# Reading a minibinder's interface with the Sigma D regulator

A lone histidine, set among aromatic side chains, marks a helical site on the Sigma D regulator of the Alteromonas/Salinimonas group. The site also offers hydrophobic patches and several aspartates, and a 63-residue minibinder addresses it with two helices. The structures here are modeled, so every effect on binding is a prediction rather than a measurement.

Target sequence: MLDKLEQLQDQWGGHSTIVDSWLNARQQLLIHYCQLAGLNKTSVSLPEQQQVSEFCNMLMDYLSAGHFEVYELLVSDDDEGLGLKQRVYPLLSATTDSALKFNDDFATELSAVNSRRFDRELAALGEVLEDRFTLEDKLIQHMFEAHGPKHIQRAQQAKSD

Starting binder: SDEFAVQAFIFYLYRQMRIAARELRQAQRDGDEEATERLAELLEELKDEYDEYRAILEAMRRR

The predicted pose of the binder on its target:
Amino acid sequence: MLDKLEQLQDQWGGHSTIVDSWLNARQQLLIHYCQLAGLNKTSVSLPEQQQVSEFCNMLMDYLSAGHFEVYELLVSDDDEGLGLKQRVYPLLSATTDSALKFNDDFATELSAVNSRRFDRELAALGEVLEDRFTLEDKLIQHMFEAHGPKHIQRAQQAKSD
Amino acid sequence: SDEFAVQAFIFYLYRQMRIAARELRQAQRDGDEEATERLAELLEELKDEYDEYRAILEAMRRR
């Protein structure tokens, strides 16, 4: 997961400050996910509520940035972009619903669950996030392949004007 | 889709709740009782609206 993210950052590096910041946020989210998943395996108790709340805040911020800022940059305003929206957005939406449920269940009240349930739900969230990143990476790759040269030229032209 | 737009509004409300909560904690540390009361009321209004839209989203998914 982190290795694929680094490859995408290498491909996209320097083309969009918004996309770069978003991919950095993905990296930080994954680091915290791994800390929760890895550190809790050496403990028989639930993690600290604050650690889970912080992760959930990072999760919600990442999802929100996609919805409000990034996806509209990746999806072109043409027939190809519309087709991509129609195929991908419902699937992204399903992963959002799963993340919202995780946030509802764990962001403020860990004491209502045992550690085995938390571990199972965190692992399930990891699979949901992998699915979501794959969908998002398809959007990134589409925009790079379809509009990369023209996008770079337009950005360079705007600077010289 | 309608579901995607409702999710976007839920994210907006969640962000506003976090901002209000942070400002409330700051007002409490500062001893600013007027700001504390105003921000606590705002936060409760945001929580109510968030819960309303979460319920709307869940109803949409049951269809």
């Amino acid at each position: 997961m982190l290795d694929k993210l680094e490859q995408l950052q290498d491909q996209w590096g320097g083309h969009s400050t918004i996309v770069d910041s978003w991919l950095n946020a993905r990296q930080q989210l994954l680091i915290h996910y791994c800390q929760l998943a890895g550190l809790n395996k050496t403990s028989v108790s639930l993690p600290e509520q604050q650690q889970v709340s912080e992760f959930c805040n990072m999760l919600m911020d990442y999802l929100s940035a996609g919805h409000f800022e990034v996806y509209e940059l990746l999806v072109s305003d043409d027939d190809e972009g519309l087709g991509l929206k129609q195929r991908v957005y419902p699937l992204l939406s399903a992963t959002t619903d799963s993340a919202l449920k995780f946030n509802d269940d764990f962001a403020t009240e860990l004491s209502a669950v045992n550690s085995r349930r938390f571990d199972r739900e965190l692992a399930a969230l990891g699979e949901v996030l992998e699915d979501r990143f794959t969908l998002e990476d398809k959007l990134i790759q589409h925009m790079f392949e379809a509009h990369g040269p023209k996008h770079i030229q337009r950005a360079q032209q705007a600077k010289s004007d | 889709s309608d579901e995607f737009a409702v999710q976007a509004f839920i994210f907006y409300l969640y962000r506003q709740m976090r901002i209000a909560a942070r400002e409330l904690r700051q007002a409490q540390r500062d001893g600013d009782e007027e700001a504390t009361e105003r921000l606590a009321e705002l936060l409760e209004e945001l929580k109510d609206e968030y819960d309303e839209y979460r319920a709307i989203l869940e109803a949409m998914r049951r269809r």

Each variant makes one change to the binder and is compared with the reference, the best design so far.

## 1. R54V

The binder's R54, on helix 2, rests against the target's L100 and forms a salt bridge with D104. Does R54V cost any predicted binding?

Result: Yes, predicted binding is lost, and the starting design remains the reference. The variant has no reliable modeled placement, so its contacts are unknown. Valine is short and uncharged, and presumably cannot replace the link to D104.

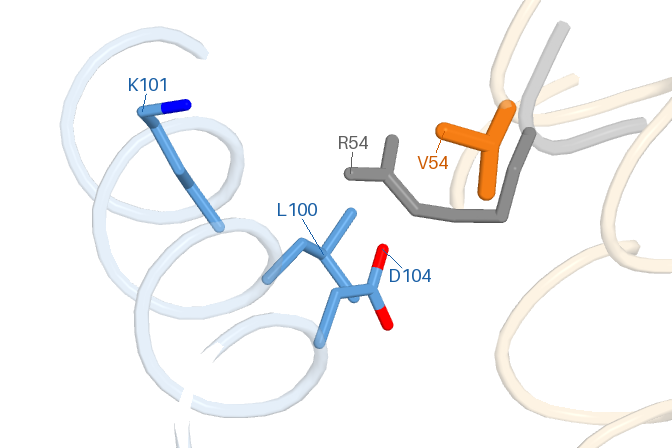
R54V near the target's L100, K101 and D104, with the old side chain gray, the new one orange and target residues blue. Each close-up shows one of several predicted models, with close polar atoms joined by dashes; a bond that most other predictions lack is treated as absent in the text.

## 2. A8G

On helix 1, the binder's A8 leans against the target's F68. If the binder carried A8G, would its predicted binding get stronger?

Result: Yes, much stronger, and A8G is carried forward in the new reference. G8 only grazes the target's H67 and F68, so its own contacts do not explain the gain. Glycine usually destabilizes a helix, but removing the methyl group may let this one settle better against the target's rings.

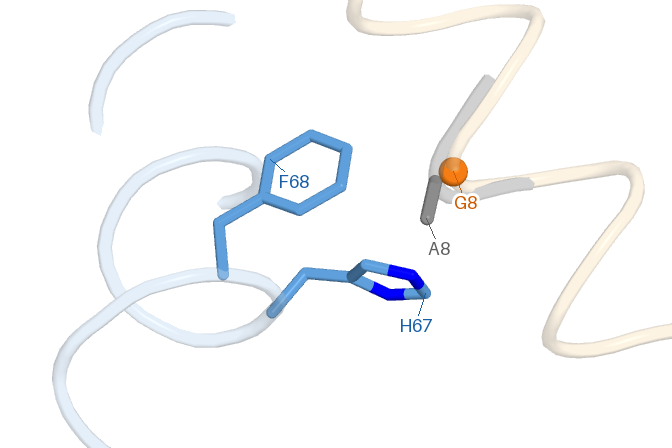
A8G beside the target's H67 and F68.

## 3. R18L

The binder's R18, farther along helix 1, touches the target's N57 and pairs with the charge of D61. Which tag fits the predicted binding of R18L: better, worse or tie?

Result: Worse, by a wide margin. No dependable bound arrangement emerges. Leucine cannot form a salt bridge, and it is probably a poor partner for this polar, acidic patch.

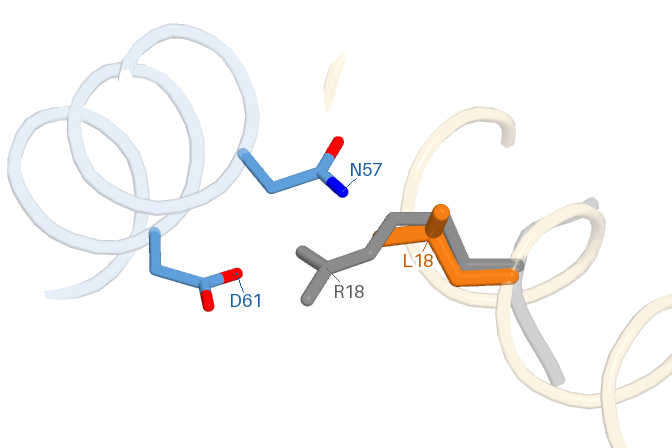
R18L, laid onto the earlier design's pose, with the target's N57 and D61.

## 4. E58R

The binder's E58, on helix 2, sits near the like charge of the target's D104. Does E58R retain less predicted affinity than the reference?

Result: No, it retains about the same, and E58 stays. R58 replaces the apparent repulsion with a salt bridge to D104. That aspartate already pairs with the binder's R54, so another positive partner may add little.

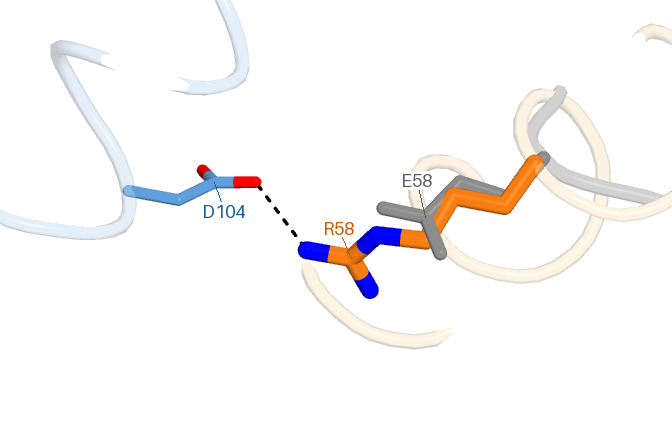
E58R near the target's D104.

## 5. Y14I

The binder's Y14, on helix 1, hydrogen-bonds to the target's N57 and N103 and lies against M60 and N103. Is there a predicted binding cost to Y14I?

Result: No cost; predicted binding holds, though the reference keeps Y14. I14 touches only the target's M60, which the binder's F11 stops contacting. Elsewhere, the binder's R18 gains a hydrogen bond to N57, Y50 settles against D104, and R54 forms a salt bridge with D97. These adjustments may offset the loss of tyrosine's hydrogen bonds.

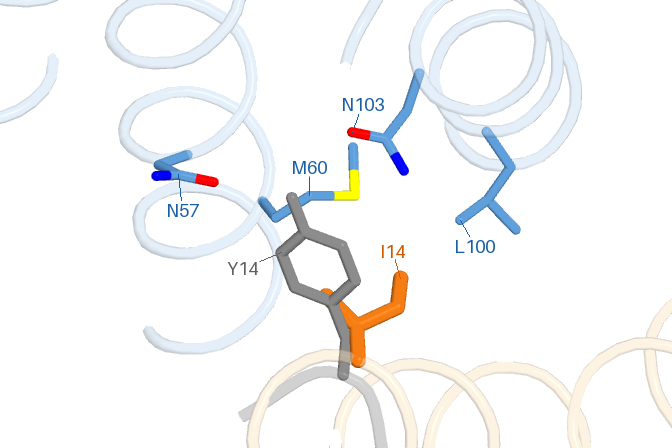
Y14I among the target's N57, M60, L100 and N103.

## 6. R61Y

The binder's R61, on helix 2, lies against the target's D97 and forms a salt bridge with it. Would R61Y strengthen predicted binding?

Result: No, it would stay about the same, so R61 remains. Y61 hydrogen-bonds to the backbone of the target's S93 and covers A94 and D97. These contacts appear to be a fair exchange for the salt bridge.

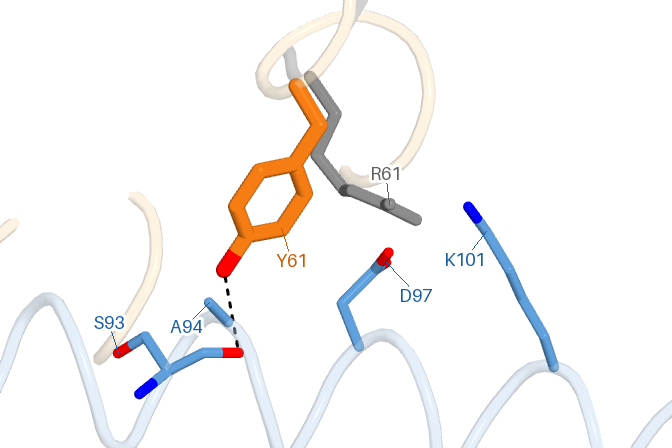
R61Y with the target's S93, A94, D97 and K101.

## 7. Q7K

The binder's Q7, on helix 1, hydrogen-bonds to the target's D97 and to the side chain and backbone of S93, while touching S93 and T96. Is Q7K predicted to bind better, worse or the same?

Result: Far worse. K7 keeps the hydrogen bonds to S93 and the contact with T96, and forms a salt bridge with D97. The binder's E3 also gains a hydrogen bond to S93. However, the binder's F4, I10 and F11 lose contact with the target's Y89, L100 and T96, respectively. Accommodating lysine seems to disturb hydrophobic packing that is worth more than the new charge pair.

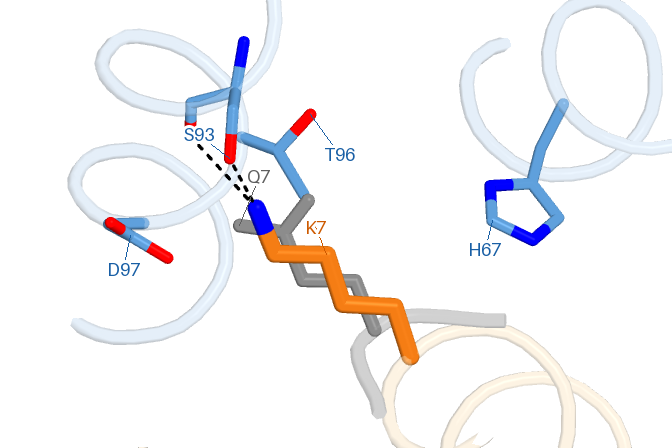
Q7K with the target's H67, S93, T96 and D97.

## 8. R54E

In the reference, the binder's R54 spans the target's L100 and D104. Is R54E expected to hold less affinity?

Result: Yes, much less is predicted. E54 loses the L100 contact and places a negative charge beside D104, probably turning attraction into repulsion.

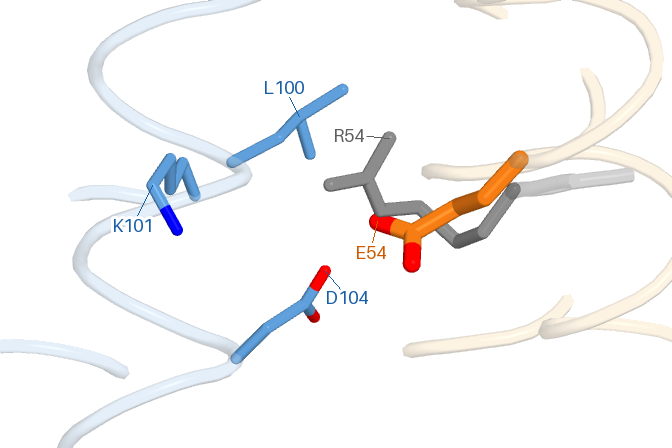
R54E near the target's L100, K101 and D104.

## 9. R54Y

The binder's R54 offers the target's L100 a hydrocarbon stem and D104 a charged tip. Does R54Y give up any predicted binding?

Result: Yes, a great deal. Y54 lies against the target's L100, K101 and D104 but makes no salt bridge. Surface contact alone apparently cannot replace arginine's charge pairing here.

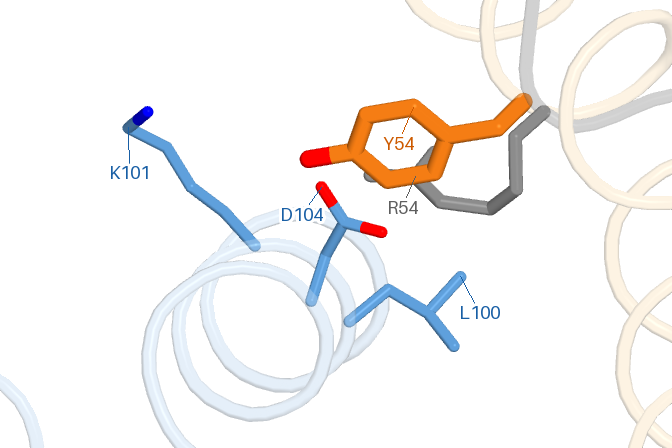
R54Y alongside the target's L100, K101 and D104.

## 10. F4H

The binder's F4, early in helix 1, nestles against the target's H67 and Y89, and its backbone hydrogen-bonds to H67. With F4H, would predicted binding get stronger?

Result: No, it would weaken instead. H4 gives up those contacts and touches the target's F68. The binder's I10 leaves the target's L100, F11 trades H67 for L100, and Y14 gains packing with N57. The smaller, more polar ring probably fills this aromatic corner less well, letting the helix shift.

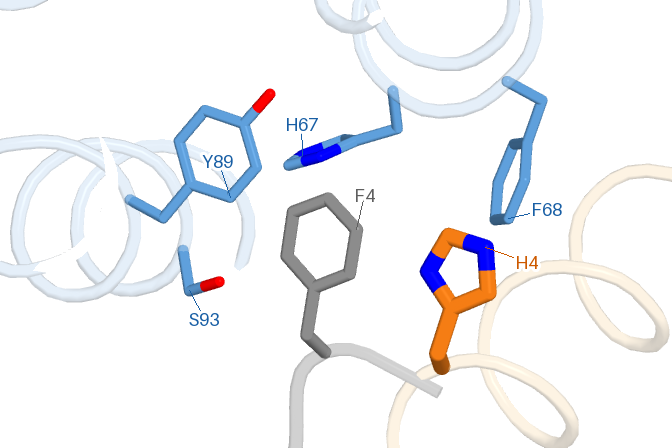
F4H among the target's H67, F68, Y89 and S93.

## 11. F11Y

The binder's F11, in the middle of helix 1, is surrounded by the target's M60, L63, S64, H67 and T96. Does the prediction tag F11Y as better, worse or a tie?

Result: Much worse. Y11 keeps most of those neighbors, but loses M60 and picks up F68. Its hydroxyl makes no hydrogen bond to the target, suggesting that a closely fitted pocket has little room for an unpaired polar group.

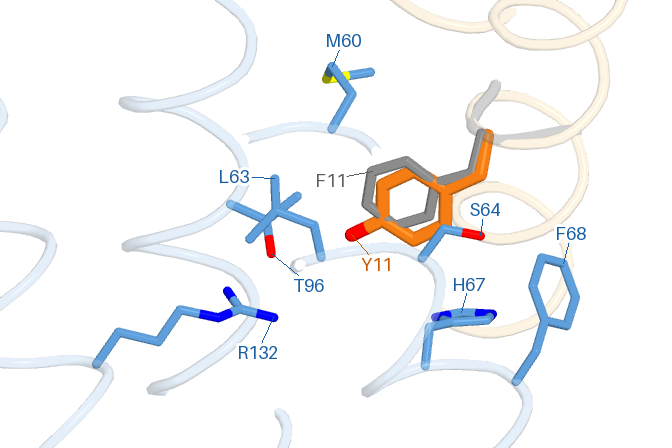
F11Y with the target's M60, L63, S64, H67, F68, T96 and R132.

## 12. Y14L

The binder's Y14 rests its ring on the target's M60 and hydrogen-bonds to N57 and N103. Does Y14L keep less predicted affinity than the reference?

Result: Yes, it keeps less. Like isoleucine, L14 touches only M60, and the binder's F11 loses that contact. This time the only gain is the binder's E3 touching the target's S93. Weaker compensation may explain why leucine fares worse, although the contacts at position 14 itself do not distinguish the two.

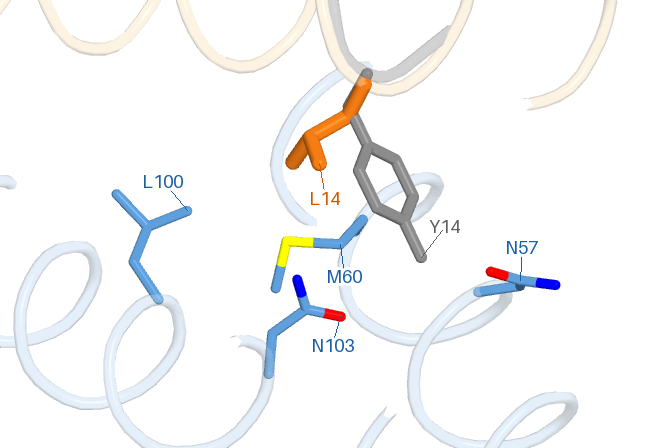
Y14L among the target's N57, M60, L100 and N103.

## 13. F11M

The ring of the binder's F11 occupies the pocket lined by the target's M60, L63, S64, H67 and T96. Does F11M carry a cost in predicted binding?

Result: Yes, predicted binding drops, although M11 touches the same residues. The binder's F4 gains contact with the target's Y71 and L92, and Q7 with H67. Meanwhile, the binder's I10 and R54 come away from L100, and Y50 loses its hydrogen bond to D104. Flexible methionine may position the binder less well than a rigid, nonpolar ring does.

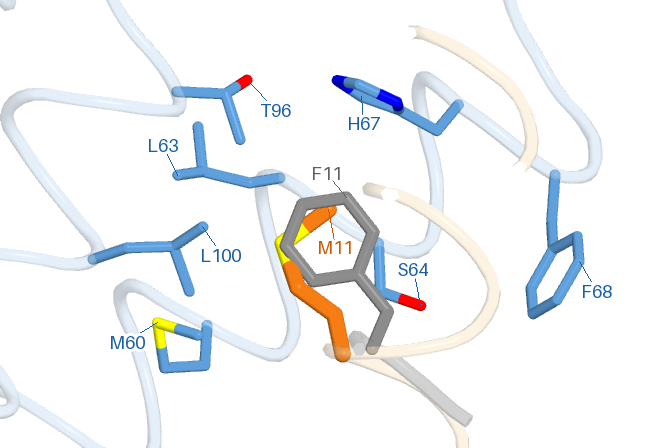
F11M with the target's M60, L63, S64, H67, F68, T96 and L100.

## 14. Y14K

The binder's Y14 combines packing against the target's M60 with polar links to N57 and N103. Would a binder carrying Y14K be predicted to bind more strongly?

Result: No, far more weakly. K14 merely brushes N103. The binder's Y50 gains packing with the target's D104, but neither K14 nor F11 touches M60. Isoleucine and leucine both keep that contact at position 14, so leaving M60 uncovered may explain the larger loss.

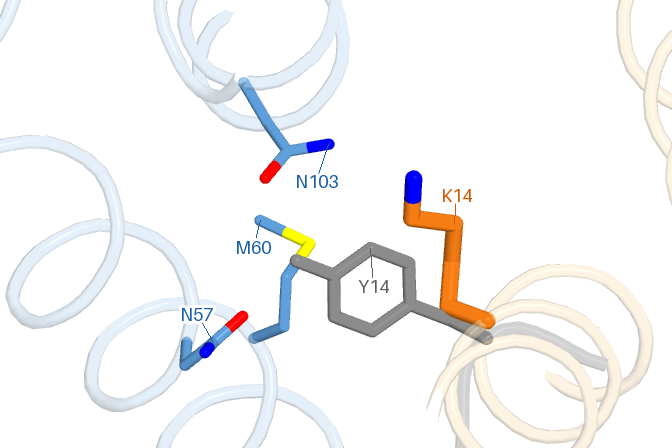
Y14K near the target's N57, M60 and N103.

## 15. R54Q

The binder's R54 reaches past the target's L100 to a salt bridge with D104. How does R54Q rate in predicted binding: better, worse or tie?

Result: Considerably worse. Q54 hydrogen-bonds to D104 but misses L100. A neutral hydrogen bond seems a poor substitute for charge and packing together.

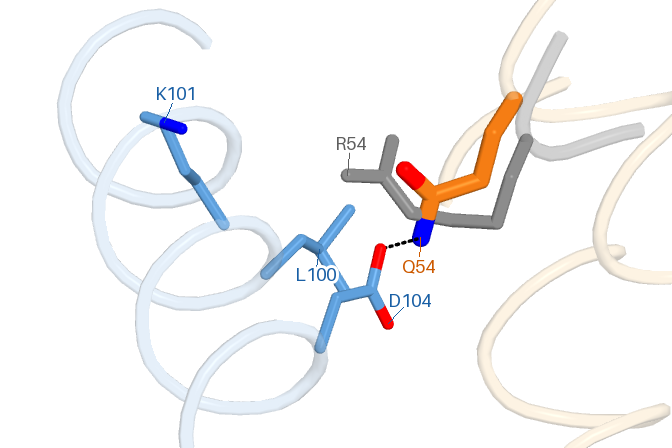
R54Q near the target's L100, K101 and D104.

## 16. R54H

The long side chain of the binder's R54 touches the target's L100 and pairs with D104. Does R54H leave less predicted affinity?

Result: Yes, far less, and the binder's position on the target becomes uncertain. Histidine is shorter and mostly uncharged at neutral pH, so it likely supplies neither arginine's reach nor its charge.

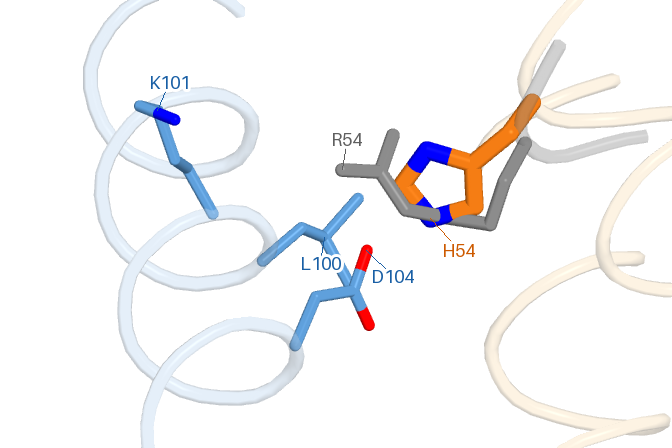
R54H beside the target's L100, K101 and D104.

## 17. Y50V

The binder's Y50, one turn before R54 on helix 2, hydrogen-bonds to the target's D104. Does Y50V sacrifice any predicted binding?

Result: Yes, the predicted loss is large, with no trustworthy structure of the complex to inspect. Valine lacks tyrosine's hydroxyl and bulk, and it favors helices less. Any of these could contribute.

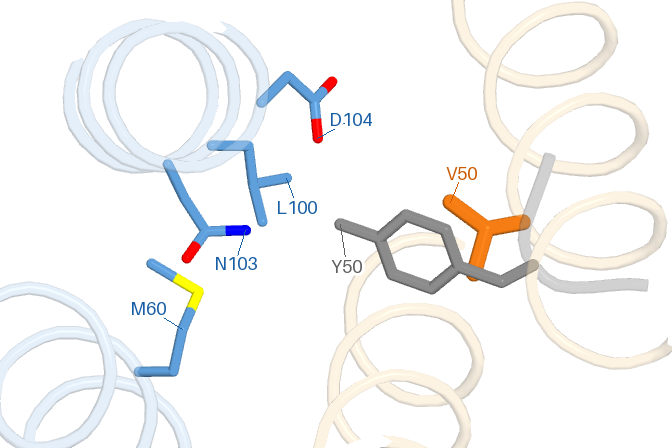
Y50V with the target's M60, L100, N103 and D104.

## 18. F4W

The binder's F4 sits against the target's H67 and Y89, with a backbone hydrogen bond to H67. If the binder carried F4W, would predicted binding strengthen?

Result: Yes, it would get stronger, and F4W joins the reference. W4 keeps those contacts, adds a side-chain hydrogen bond to H67 and reaches the target's Y71. The backbone of the binder's G8 also gains a hydrogen bond to H67. Tryptophan probably fills the aromatic corner more fully than phenylalanine or histidine while offering a well-placed NH group.

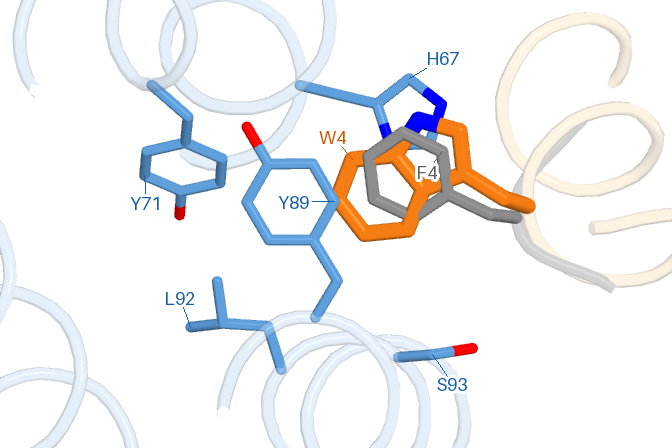
F4W among the target's H67, Y71, Y89, L92 and S93.

## What this target wants

The best design carries A8G and F4W. Its predicted binding is far better than that of the starting design, and its interface is modeled with confidence.

Final binder: SDEWAVQGFIFYLYRQMRIAARELRQAQRDGDEEATERLAELLEELKDEYDEYRAILEAMRRR

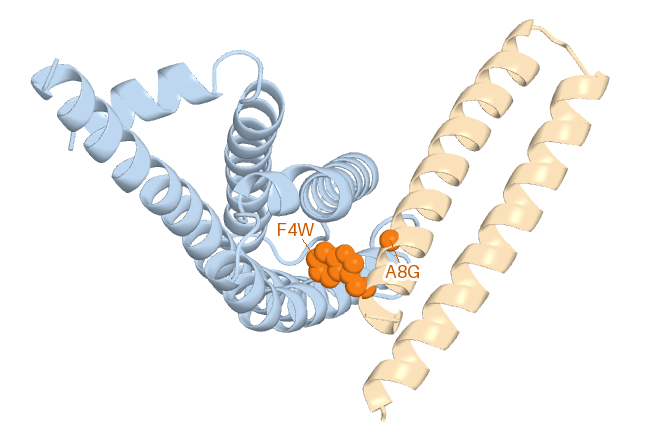
The whole final complex, with the target pale blue, the binder pale orange and side chains that differ from the start shown as orange spheres.

On binder helix 1, the predictions favor a large aromatic at position 4 against the target's H67, Y71 and Y89, with glycine at 8 beside H67. They favor glutamine at 7 for the target's S93 and D97, and phenylalanine at 11 for the pocket between M60, H67 and T96. Position 14 does best with tyrosine or isoleucine covering the target's M60, and position 18 with arginine facing D61.

On helix 2, the predictions favor tyrosine at 50 and arginine at 54, both engaging the target's D104, with the arginine also lying against L100. Positions 58 and 61 are more forgiving, accepting arginine and tyrosine, respectively, without a predicted gain.

The predictions argue against replacing R18, Y50 or R54, putting histidine at 4, tyrosine or methionine at 11, leucine at 14, or lysine at 7 or 14. Despite this target's aspartates, they favor preserving close packing and the charge pairs at 18 and 54 over adding new salt bridges.